The target is a pentatricopeptide repeat-containing protein from Liliopsida.

Target sequence: MGRRWVAVGLVGEGRRVWEGMGRRGVKKGVEHYTCMVDLLGRRGHVEEAEALIVEGMVMEEGVEPDEAMWAALLGACRVHGRVDVAERVAQRIYG

Starting nanobody, numbered sequentially along the chain: QVQLVESGGGLVQPGRSLRLSCAASGYTRPFYYMAWYRQAPGKQRELVASIIRDGSTNYADSVKGRFTISRDNGKNTVYLQMNSLKPEDTAVYYCNVEAFGYWGQGTQVTVSS

In silico complex, binder last:
């Protein structure tokens, strides 16, 4: 579980832990993606959060995002005024 | 294994231009997300520009209108055209693909009068 990432709340620390998991071959699960998406979203890094879901979670790991994860990304887009990203993400989800 | 090779950095005078390139090898399909970040001494690494597979781009406010990101999916290569360079643009520039996935070693850009 990615409890260390949530406790710290820093994108840089989360990124370091994430990269260390990859080097050690640790498989990333829904919980790790959820923590990182939330962290990135809170800091306004919405394109990175989007790419983490689409490319990392779905394409690389074959892990299906749940509705809460997409809602978290859309919510972050709204808070940070990123209508462009929100529209793109909504199109992917709803079609 | 994916390898990223950045090139195009250097020392230039303010107002001049540089073009950075980053070629990815060891991967056969186009990446969804490609980006340039930069890190000045004593500062955190920051996003400069990103581009996704459909061509949609995003820029840091400090570089809008001066920098242009582009990609060549056939070559799995991302470019950063940096015009009207300022001393504040001095940093090591890093290529990133797959958001947190793969990073290059960085290329130094120094803008000095």
């Amino acid at each position: 579980m990615g409890r260390r990432w949530v406790a710290v709340g820093l994108v840089g620390e989360g990124r370091r832990v994430w990269e260390g998991m990859g080097r050690r071959g640790v498989k990333k699960g829904v919980e790790h993606y959820t923590c990182m998406v939330d962290l990135l979203g809170r800091r306004g890094h919405v394109e990175e959060a989007e790419a983490l879901i689409v490319e990392g979670m779905v394409m690389e790991e074959g892990v299906e995002p749940d509705e809460a994860m997409w809602a978290a990304l859309l919510g972050a887009c709204r808070v940070h005024g990123r209508v462009d990203v929100a529209e793109r993400v909504a199109q992917r989800i709803y079609g | 294994q994916v390898q990223l090779v950045e090139s195009g950095g250097g020392l230039v005078q303010p107002g001049r231009s540089l073009r950075l390139s980053c070629a990815a090898s060891g991967y056969t399909r186009p990446f969804y997300y490609m980006a340039w970040y930069r890190q000045a001494p004593g500062k955190q690494r920051e996003l400069v520009a990103s581009i996704i597979r459909d061509g949609s781009t995003n820029y840091a406010d400090s570089v809008k209108g001066r920098f242009t990101i582009s990609r060549d999916n056939g070559k799995n290569t991302v470019y950063l055209q940096m015009n009207s360079l300022k001393p504040e643009d001095t940093a090591v520039y890093y290529c990133n693909v797959e958001a947190f996935g793969y990073w290059g070693q960085g290329t130094q850009v120094t803008v000095s009068s």

All the structures and changes in binding that follow came from computation, and none was measured.

## Round 1: position 100

The first edit was phenylalanine 100 to glutamine, in the binder's CDR3. The ring had rested against Arg15, Trp18, Met36, Leu40 and Leu52 of the target. The variant underperformed the starting design in silico, and no reliable pose emerged. A polar amide was probably a poor substitute in this largely hydrophobic pocket.

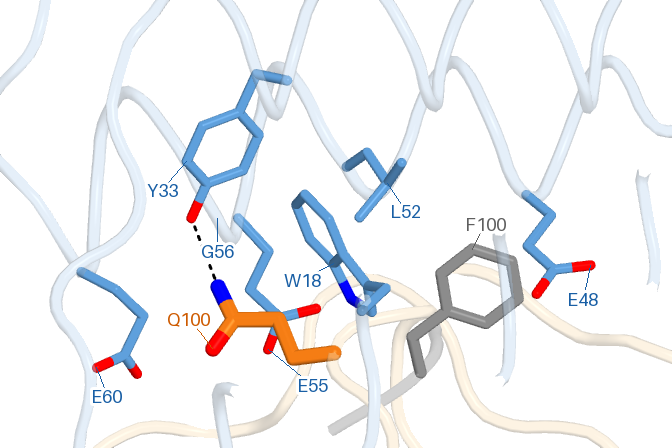
Phenylalanine 100 (gray) to glutamine (orange), with target residues including Trp18, Glu48 and Leu52 in blue. Throughout, dashed lines are the polar contacts of just the one model drawn; the description keeps to bonds found in a majority of the models.

## Round 2: positions 33 and 54

The starting design remained the parent, the best design so far, and received tyrosine 33 to histidine in CDR1 and aspartate 54 to tyrosine in CDR2. Tyr33 had touched the target's Glu47 and Ala51 and made a backbone hydrogen bond to Glu55, while Asp54 had no stable contact. The predicted loss was large, and the pose became uncertain. Histidine may have covered the target helix less well, although the added tyrosine could also have interfered.

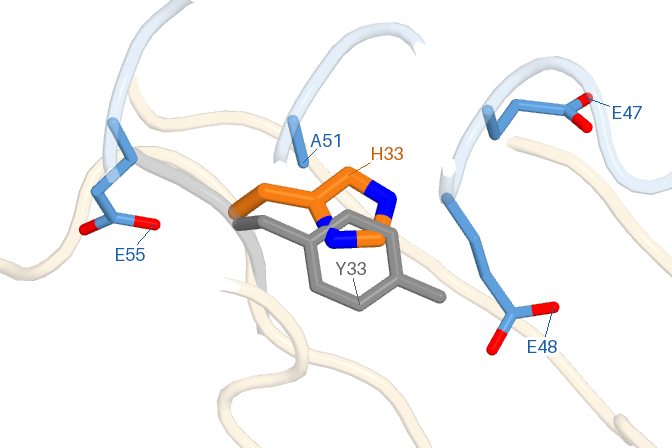
Tyrosine 33 to histidine, overlaid on the parent's pose near target Glu47, Ala51 and Glu55.

## Round 3: positions 32 and 100

This round combined tyrosine 32 to phenylalanine with phenylalanine 100 to tryptophan. Phe100 had occupied the hydrophobic pocket. Tyr32, in CDR1, had hydrogen-bonded to the target's Glu50, leaned on Val54 and Glu55, and made a backbone hydrogen bond to Glu55. By the score, the pair was far inferior, and it could not be placed reliably. Losing the hydroxyl that could bond to Glu50 was a plausible cause, though neither edit was isolated.

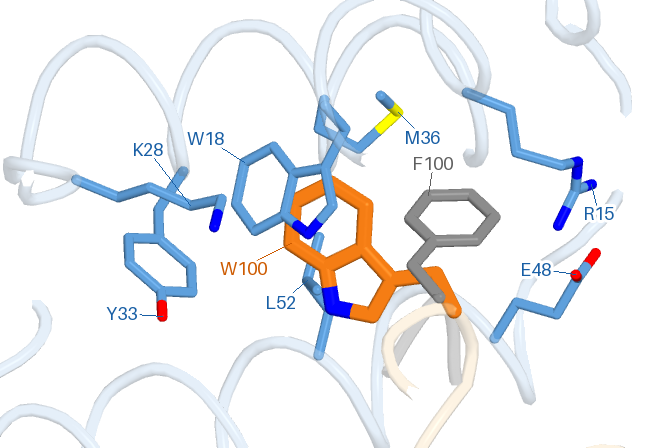
Phenylalanine 100 to tryptophan, overlaid on the parent's pose near target Trp18, Met36 and Leu52.

## Round 4: positions 29 and 99

Next came arginine 29 to tyrosine and alanine 99 to histidine. In CDR1, Arg29 had lain against the target's Met59 and formed a salt bridge with Glu60. In CDR3, Ala99 had only grazed target Glu48, Ala51 and Leu52. The variant underperformed badly in silico, with no dependable pose. Tyrosine could not supply the positive charge, and histidine may have crowded a space suited to a methyl group.

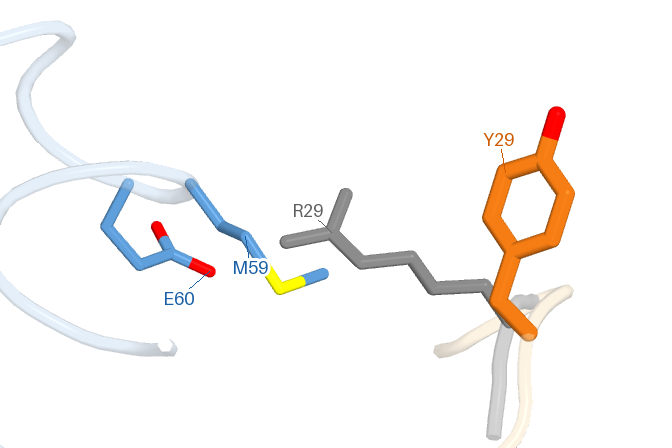
Arginine 29 to tyrosine, overlaid on the parent's pose beside target Met59 and Glu60.

## Round 5: positions 29 and 32

The edits were arginine 29 to valine and tyrosine 32 to serine, replacing the binder's partners for target Glu60 and Glu50. A large predicted loss followed, and the binding mode was unresolved. Both replacements were probably too short to reach those glutamates, but their separate costs were unknown.

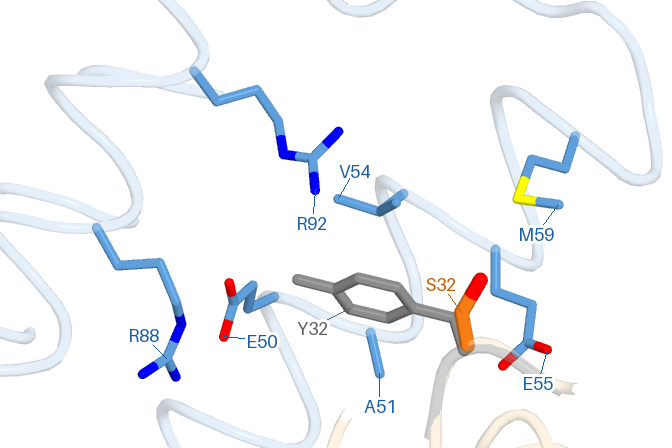
Tyrosine 32 to serine, overlaid on the parent's pose near target Glu50, Val54 and Glu55.

## Round 6: position 100

A single edit, phenylalanine 100 to glycine, removed the side chain that had sat among the target's Trp18, Met36 and leucines. The result was inferior by the score and gave no trustworthy pose. Taken with the glutamine variant, this suggested that the pocket needed a bulky, mostly nonpolar occupant.

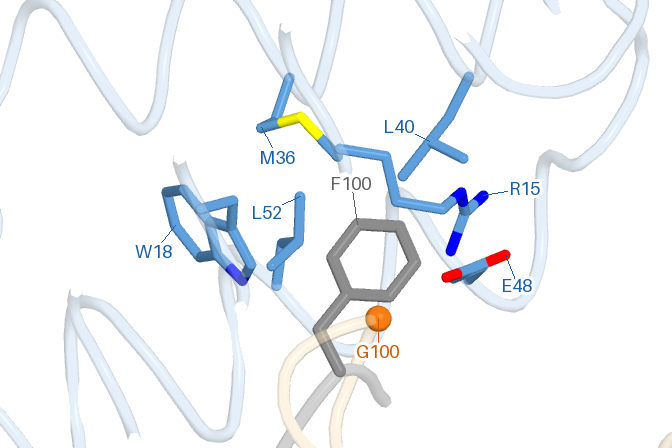
Phenylalanine 100 to glycine, with target Trp18, Met36, Leu40 and Leu52.

## Round 7: position 58

Here the edit was asparagine 58 to aspartate, in CDR2, where the amide had rested on the target's Glu47. The predicted loss was large, and the nanobody had no clear placement. Because the two side chains are almost the same shape, the likely problem was a new negative charge beside a glutamate.

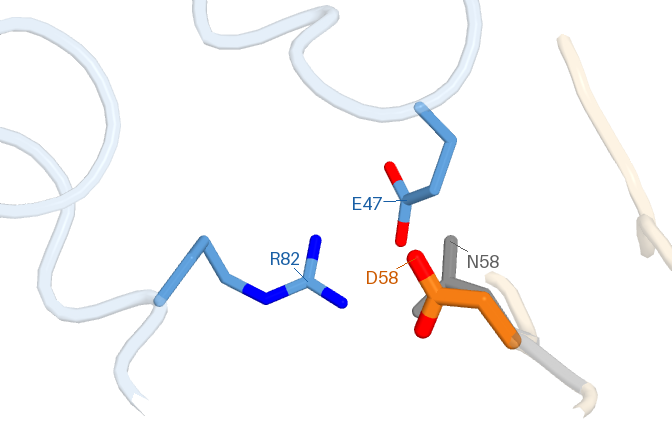
Asparagine 58 to aspartate, overlaid on the parent's pose near target Glu47 and Arg82.

## Round 8: positions 32 and 54

Tyrosine 32 to leucine was paired with aspartate 54 to glycine. Only the tyrosine had steadily engaged the target, at Glu50, Val54 and Glu55. In silico, this design greatly underperformed the parent and lacked a credible pose. Leucine offered nonpolar bulk without a hydrogen-bonding tip, which may have mattered, although glycine could also have loosened CDR2.

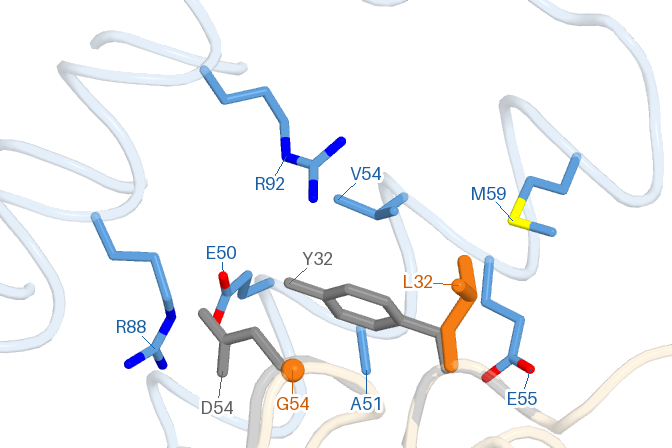
Tyrosine 32 to leucine and aspartate 54 to glycine, overlaid on the parent's pose with target Glu50, Val54 and Glu55.

## Round 9: positions 33 and 98

This variant carried tyrosine 33 to glutamate and glutamate 98 to tyrosine. Tyr33 had contacted target Glu47, Ala51 and Glu55, while Glu98, in CDR3, had pressed against the like charges of target Glu55 and Glu60. The exchange proved far inferior by the score, leaving the pose in doubt. Any relief at position 98 may have been outweighed by a new acid facing the same acidic helix, or by the tyrosine's bulk.

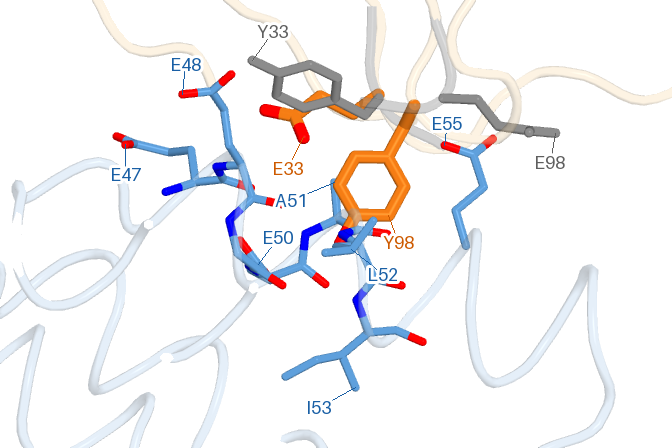
Tyrosine 33 to glutamate and glutamate 98 to tyrosine, overlaid on the parent's pose along target Glu47 through Glu55.

## Round 10: position 32

Tyrosine 32 to histidine was tried alone, at the site that had bonded to target Glu50 and covered Val54. It brought a large predicted loss and no convincing pose. Histidine is aromatic and can donate a hydrogen bond, but it is shorter. Every replacement tried here fitted the idea that the site needed both tyrosine's reach and its hydroxyl.

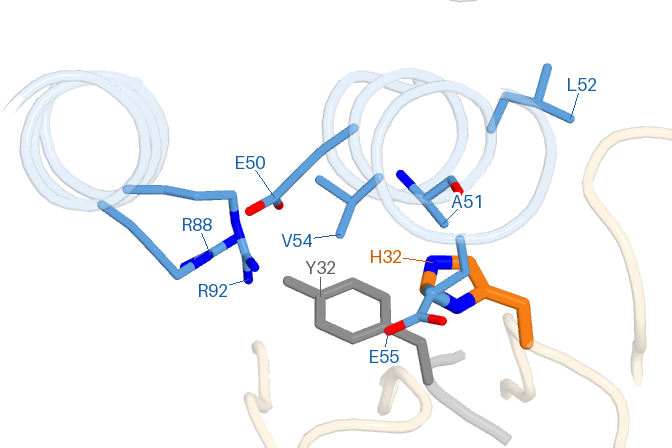
Tyrosine 32 to histidine, with target Glu50, Val54 and Glu55.

## Round 11: positions 58 and 100

Asparagine 58 to proline came with phenylalanine 100 to tryptophan. The old residues had touched the target's Glu47 and its hydrophobic pocket, respectively. The combination underperformed in silico, and its contacts could not be assigned. Proline may have distorted the binder's backbone, but the tryptophan's own effect remained unknown.

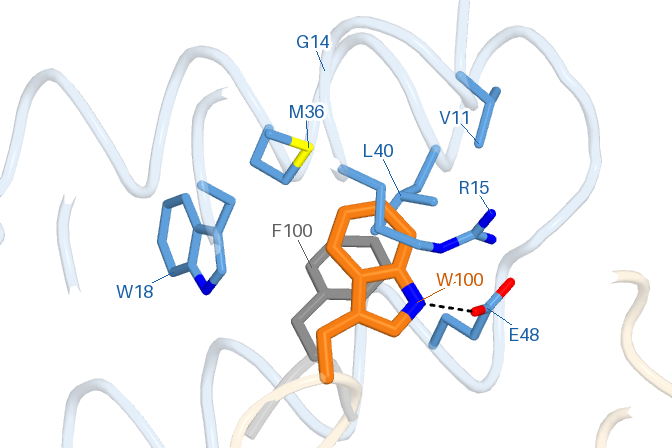
Phenylalanine 100 to tryptophan, with target Arg15, Trp18, Met36 and Leu40.

## Round 12: positions 58 and 100

The same sites, facing target Glu47 and the pocket, received asparagine 58 to lysine and phenylalanine 100 to asparagine. The score rated this design far inferior, and no pose was well supported. Lysine might have complemented Glu47, but a small polar residue probably left the pocket poorly filled, as in earlier rounds.

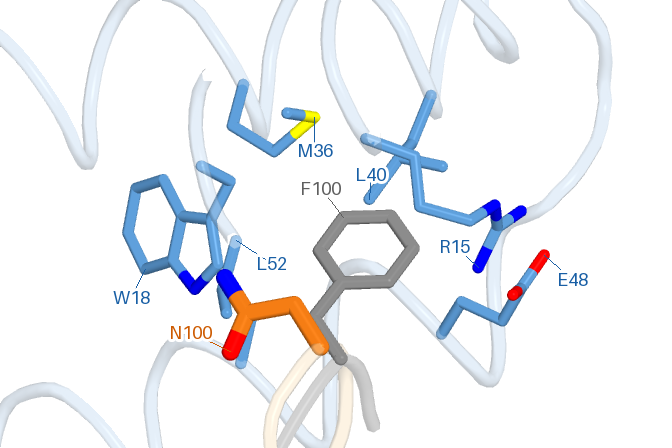
Phenylalanine 100 to asparagine, overlaid on the parent's pose near target Trp18, Met36 and Leu52.

## Round 13: positions 100 and 101

Phenylalanine 100 to tryptophan was joined by glycine 101 to lysine. Phe100 had sat in the pocket, and Gly101 had made no lasting contact. The predicted gain was large, and both edits passed into the new parent.

Trp100 kept the ring's contacts and also touched and hydrogen-bonded to the target's Glu48, presumably through its indole nitrogen. Lys101 formed a salt bridge with target Glu60. Meanwhile, the binder's Tyr27 lost a hydrogen bond to Glu60, and its Tyr33 left Glu47. Fuller packing and complementary charge could both have helped. Tryptophan had also appeared in two losing pairs, so it could not be credited alone.

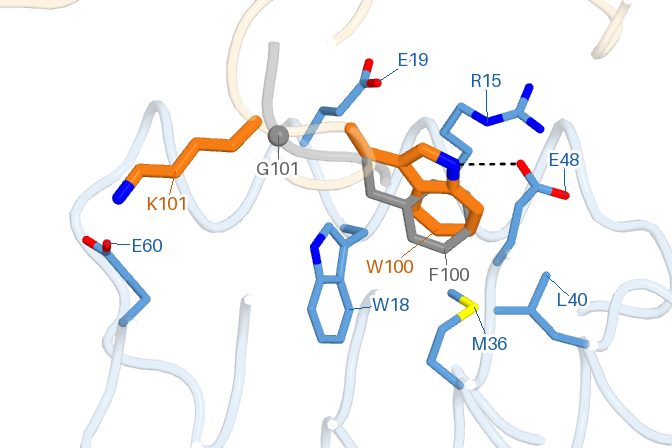
Phenylalanine 100 to tryptophan and glycine 101 to lysine, with target Trp18, Met36, Glu48 and Glu60.

## Round 14: positions 31 and 53

The next edits were phenylalanine 31 to valine in CDR1 and arginine 53 to serine in CDR2. The old side chains had merely brushed the target's Glu55 and Met59, respectively. This design outperformed the parent in silico and replaced it.

Val31 still only skimmed Glu55, and Ser53 had no steady partner. Elsewhere, the binder's Arg29 gained packing against target Glu55, while its Ala99 lost packing against Ala51. Trimming peripheral bulk may have let the loops settle, but the contacts did not clearly explain the result.

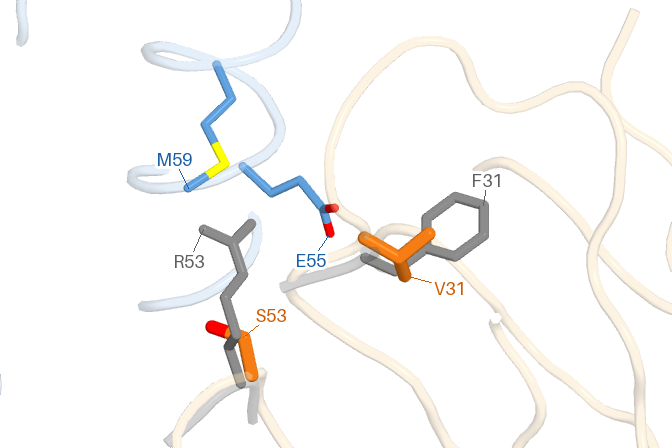
Phenylalanine 31 to valine and arginine 53 to serine, with target Glu55 and Met59.

## Round 15: positions 33 and 52

Tyrosine 33 to isoleucine was combined with isoleucine 52 to aspartate. Tyr33 had retained its contacts with target Ala51 and Glu55, and Ile52, in CDR2, had leaned on target Arg88. The outcome was a large predicted loss without a reliable pose. Aspartate might have paired with the arginine, but losing the ring, the nonpolar packing or both apparently cost more.

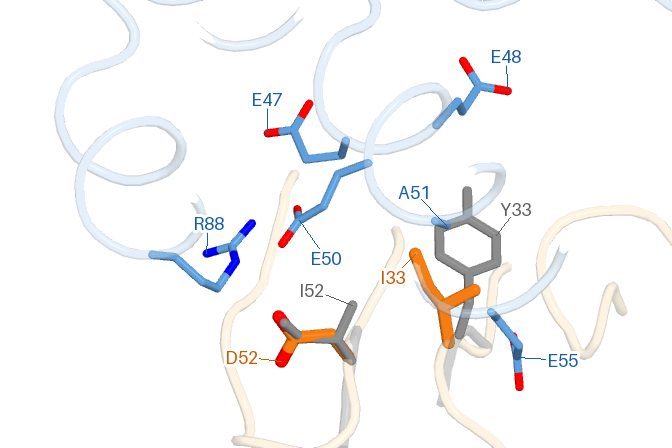
Tyrosine 33 to isoleucine and isoleucine 52 to aspartate, overlaid on the parent's pose near target Ala51, Glu55 and Arg88.

## Round 16: positions 52 and 56

Both edits lay in CDR2: isoleucine 52 to valine and serine 56 to tyrosine. Ile52 had packed against the target's Arg88, which Ser56 had scarcely reached. By the score, the variant was far inferior.

Val52 now only grazed Arg88, while Tyr56 lay against target Asp84 and Arg88. The binder's Tyr32 gained a hydrogen bond to target Arg92, and Ala99 regained Ala51. However, Arg29 lost its packing and a salt bridge with target Glu55, and framework Tyr37 lost its packing on Glu48. The new contacts may have come at the expense of more valuable ones.

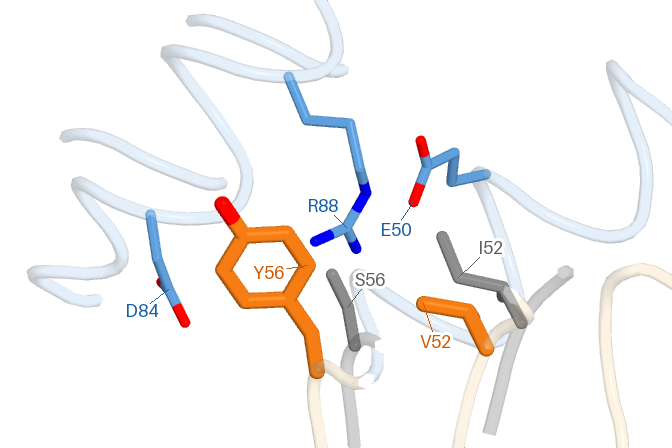
Isoleucine 52 to valine and serine 56 to tyrosine, with target Glu50, Asp84 and Arg88.

## Round 17: position 98

Glutamate 98 to glycine removed the binder carboxylate that had sat against target Glu55 and Glu60. The variant was superior by the score, and the edit was kept.

Gly98 made only glancing contact with Glu55. The binder's framework Arg45 gained a salt bridge with target Glu19, Ala99 packed against Ala51 again, and Trp100 favored Leu52 over Val11. Relief of charge repulsion was the likeliest reason, though added room or flexibility may have contributed.

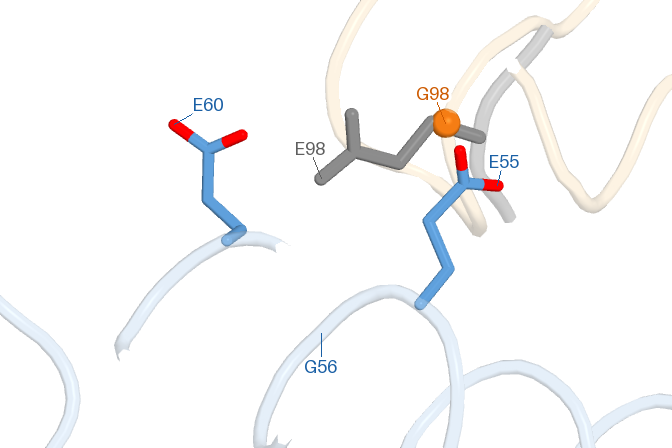
Glutamate 98 to glycine, with target Glu55, Gly56 and Glu60.

## The resulting design

The round 17 design was the best overall. It carried phenylalanine 31 to valine, arginine 53 to serine, glutamate 98 to glycine, phenylalanine 100 to tryptophan and glycine 101 to lysine. It far outperformed the start in silico, with a confidently modelled interface.

Final sequence: QVQLVESGGGLVQPGRSLRLSCAASGYTRPVYYMAWYRQAPGKQRELVASIISDGSTNYADSVKGRFTISRDNGKNTVYLQMNSLKPEDTAVYYCNVGAWKYWGQGTQVTVSS

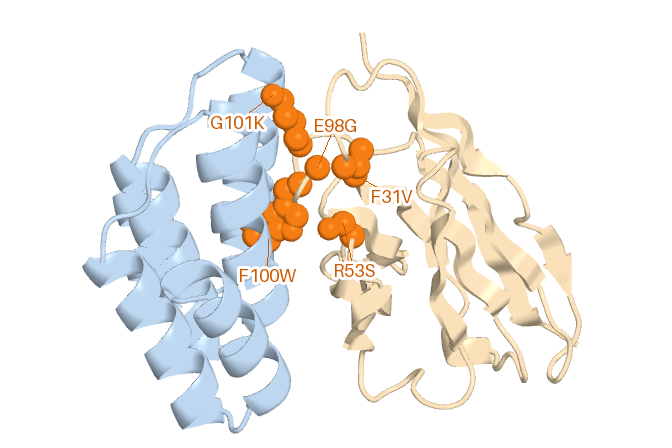
The final complex, with the target pale blue, the binder pale orange and the changed side chains as orange spheres.

## What the target asked of a binder

The predictions favored a large aromatic at binder position 100, filling the target pocket of Arg15, Trp18, Met36, Leu40 and Leu52, with tryptophan also bonding to Glu48. They favored tyrosine at 32, reaching target Glu50, and positive side chains at 29 and 101, meeting the acidic patch of Glu55 and Glu60.

The binder's Tyr33, Ile52 and small Ala99 looked worth keeping, although they were only changed in pairs. Its framework contributed too, with Tyr37 bonding to target Glu48, and Arg45 and Trp103 engaging Glu19.

The predictions argued against small or polar residues at 100, any of the tested substitutes at 32, and acids facing the target's glutamates. Neutral residues fared better in silico at both 58 and 98 when those charges were tested by single edits.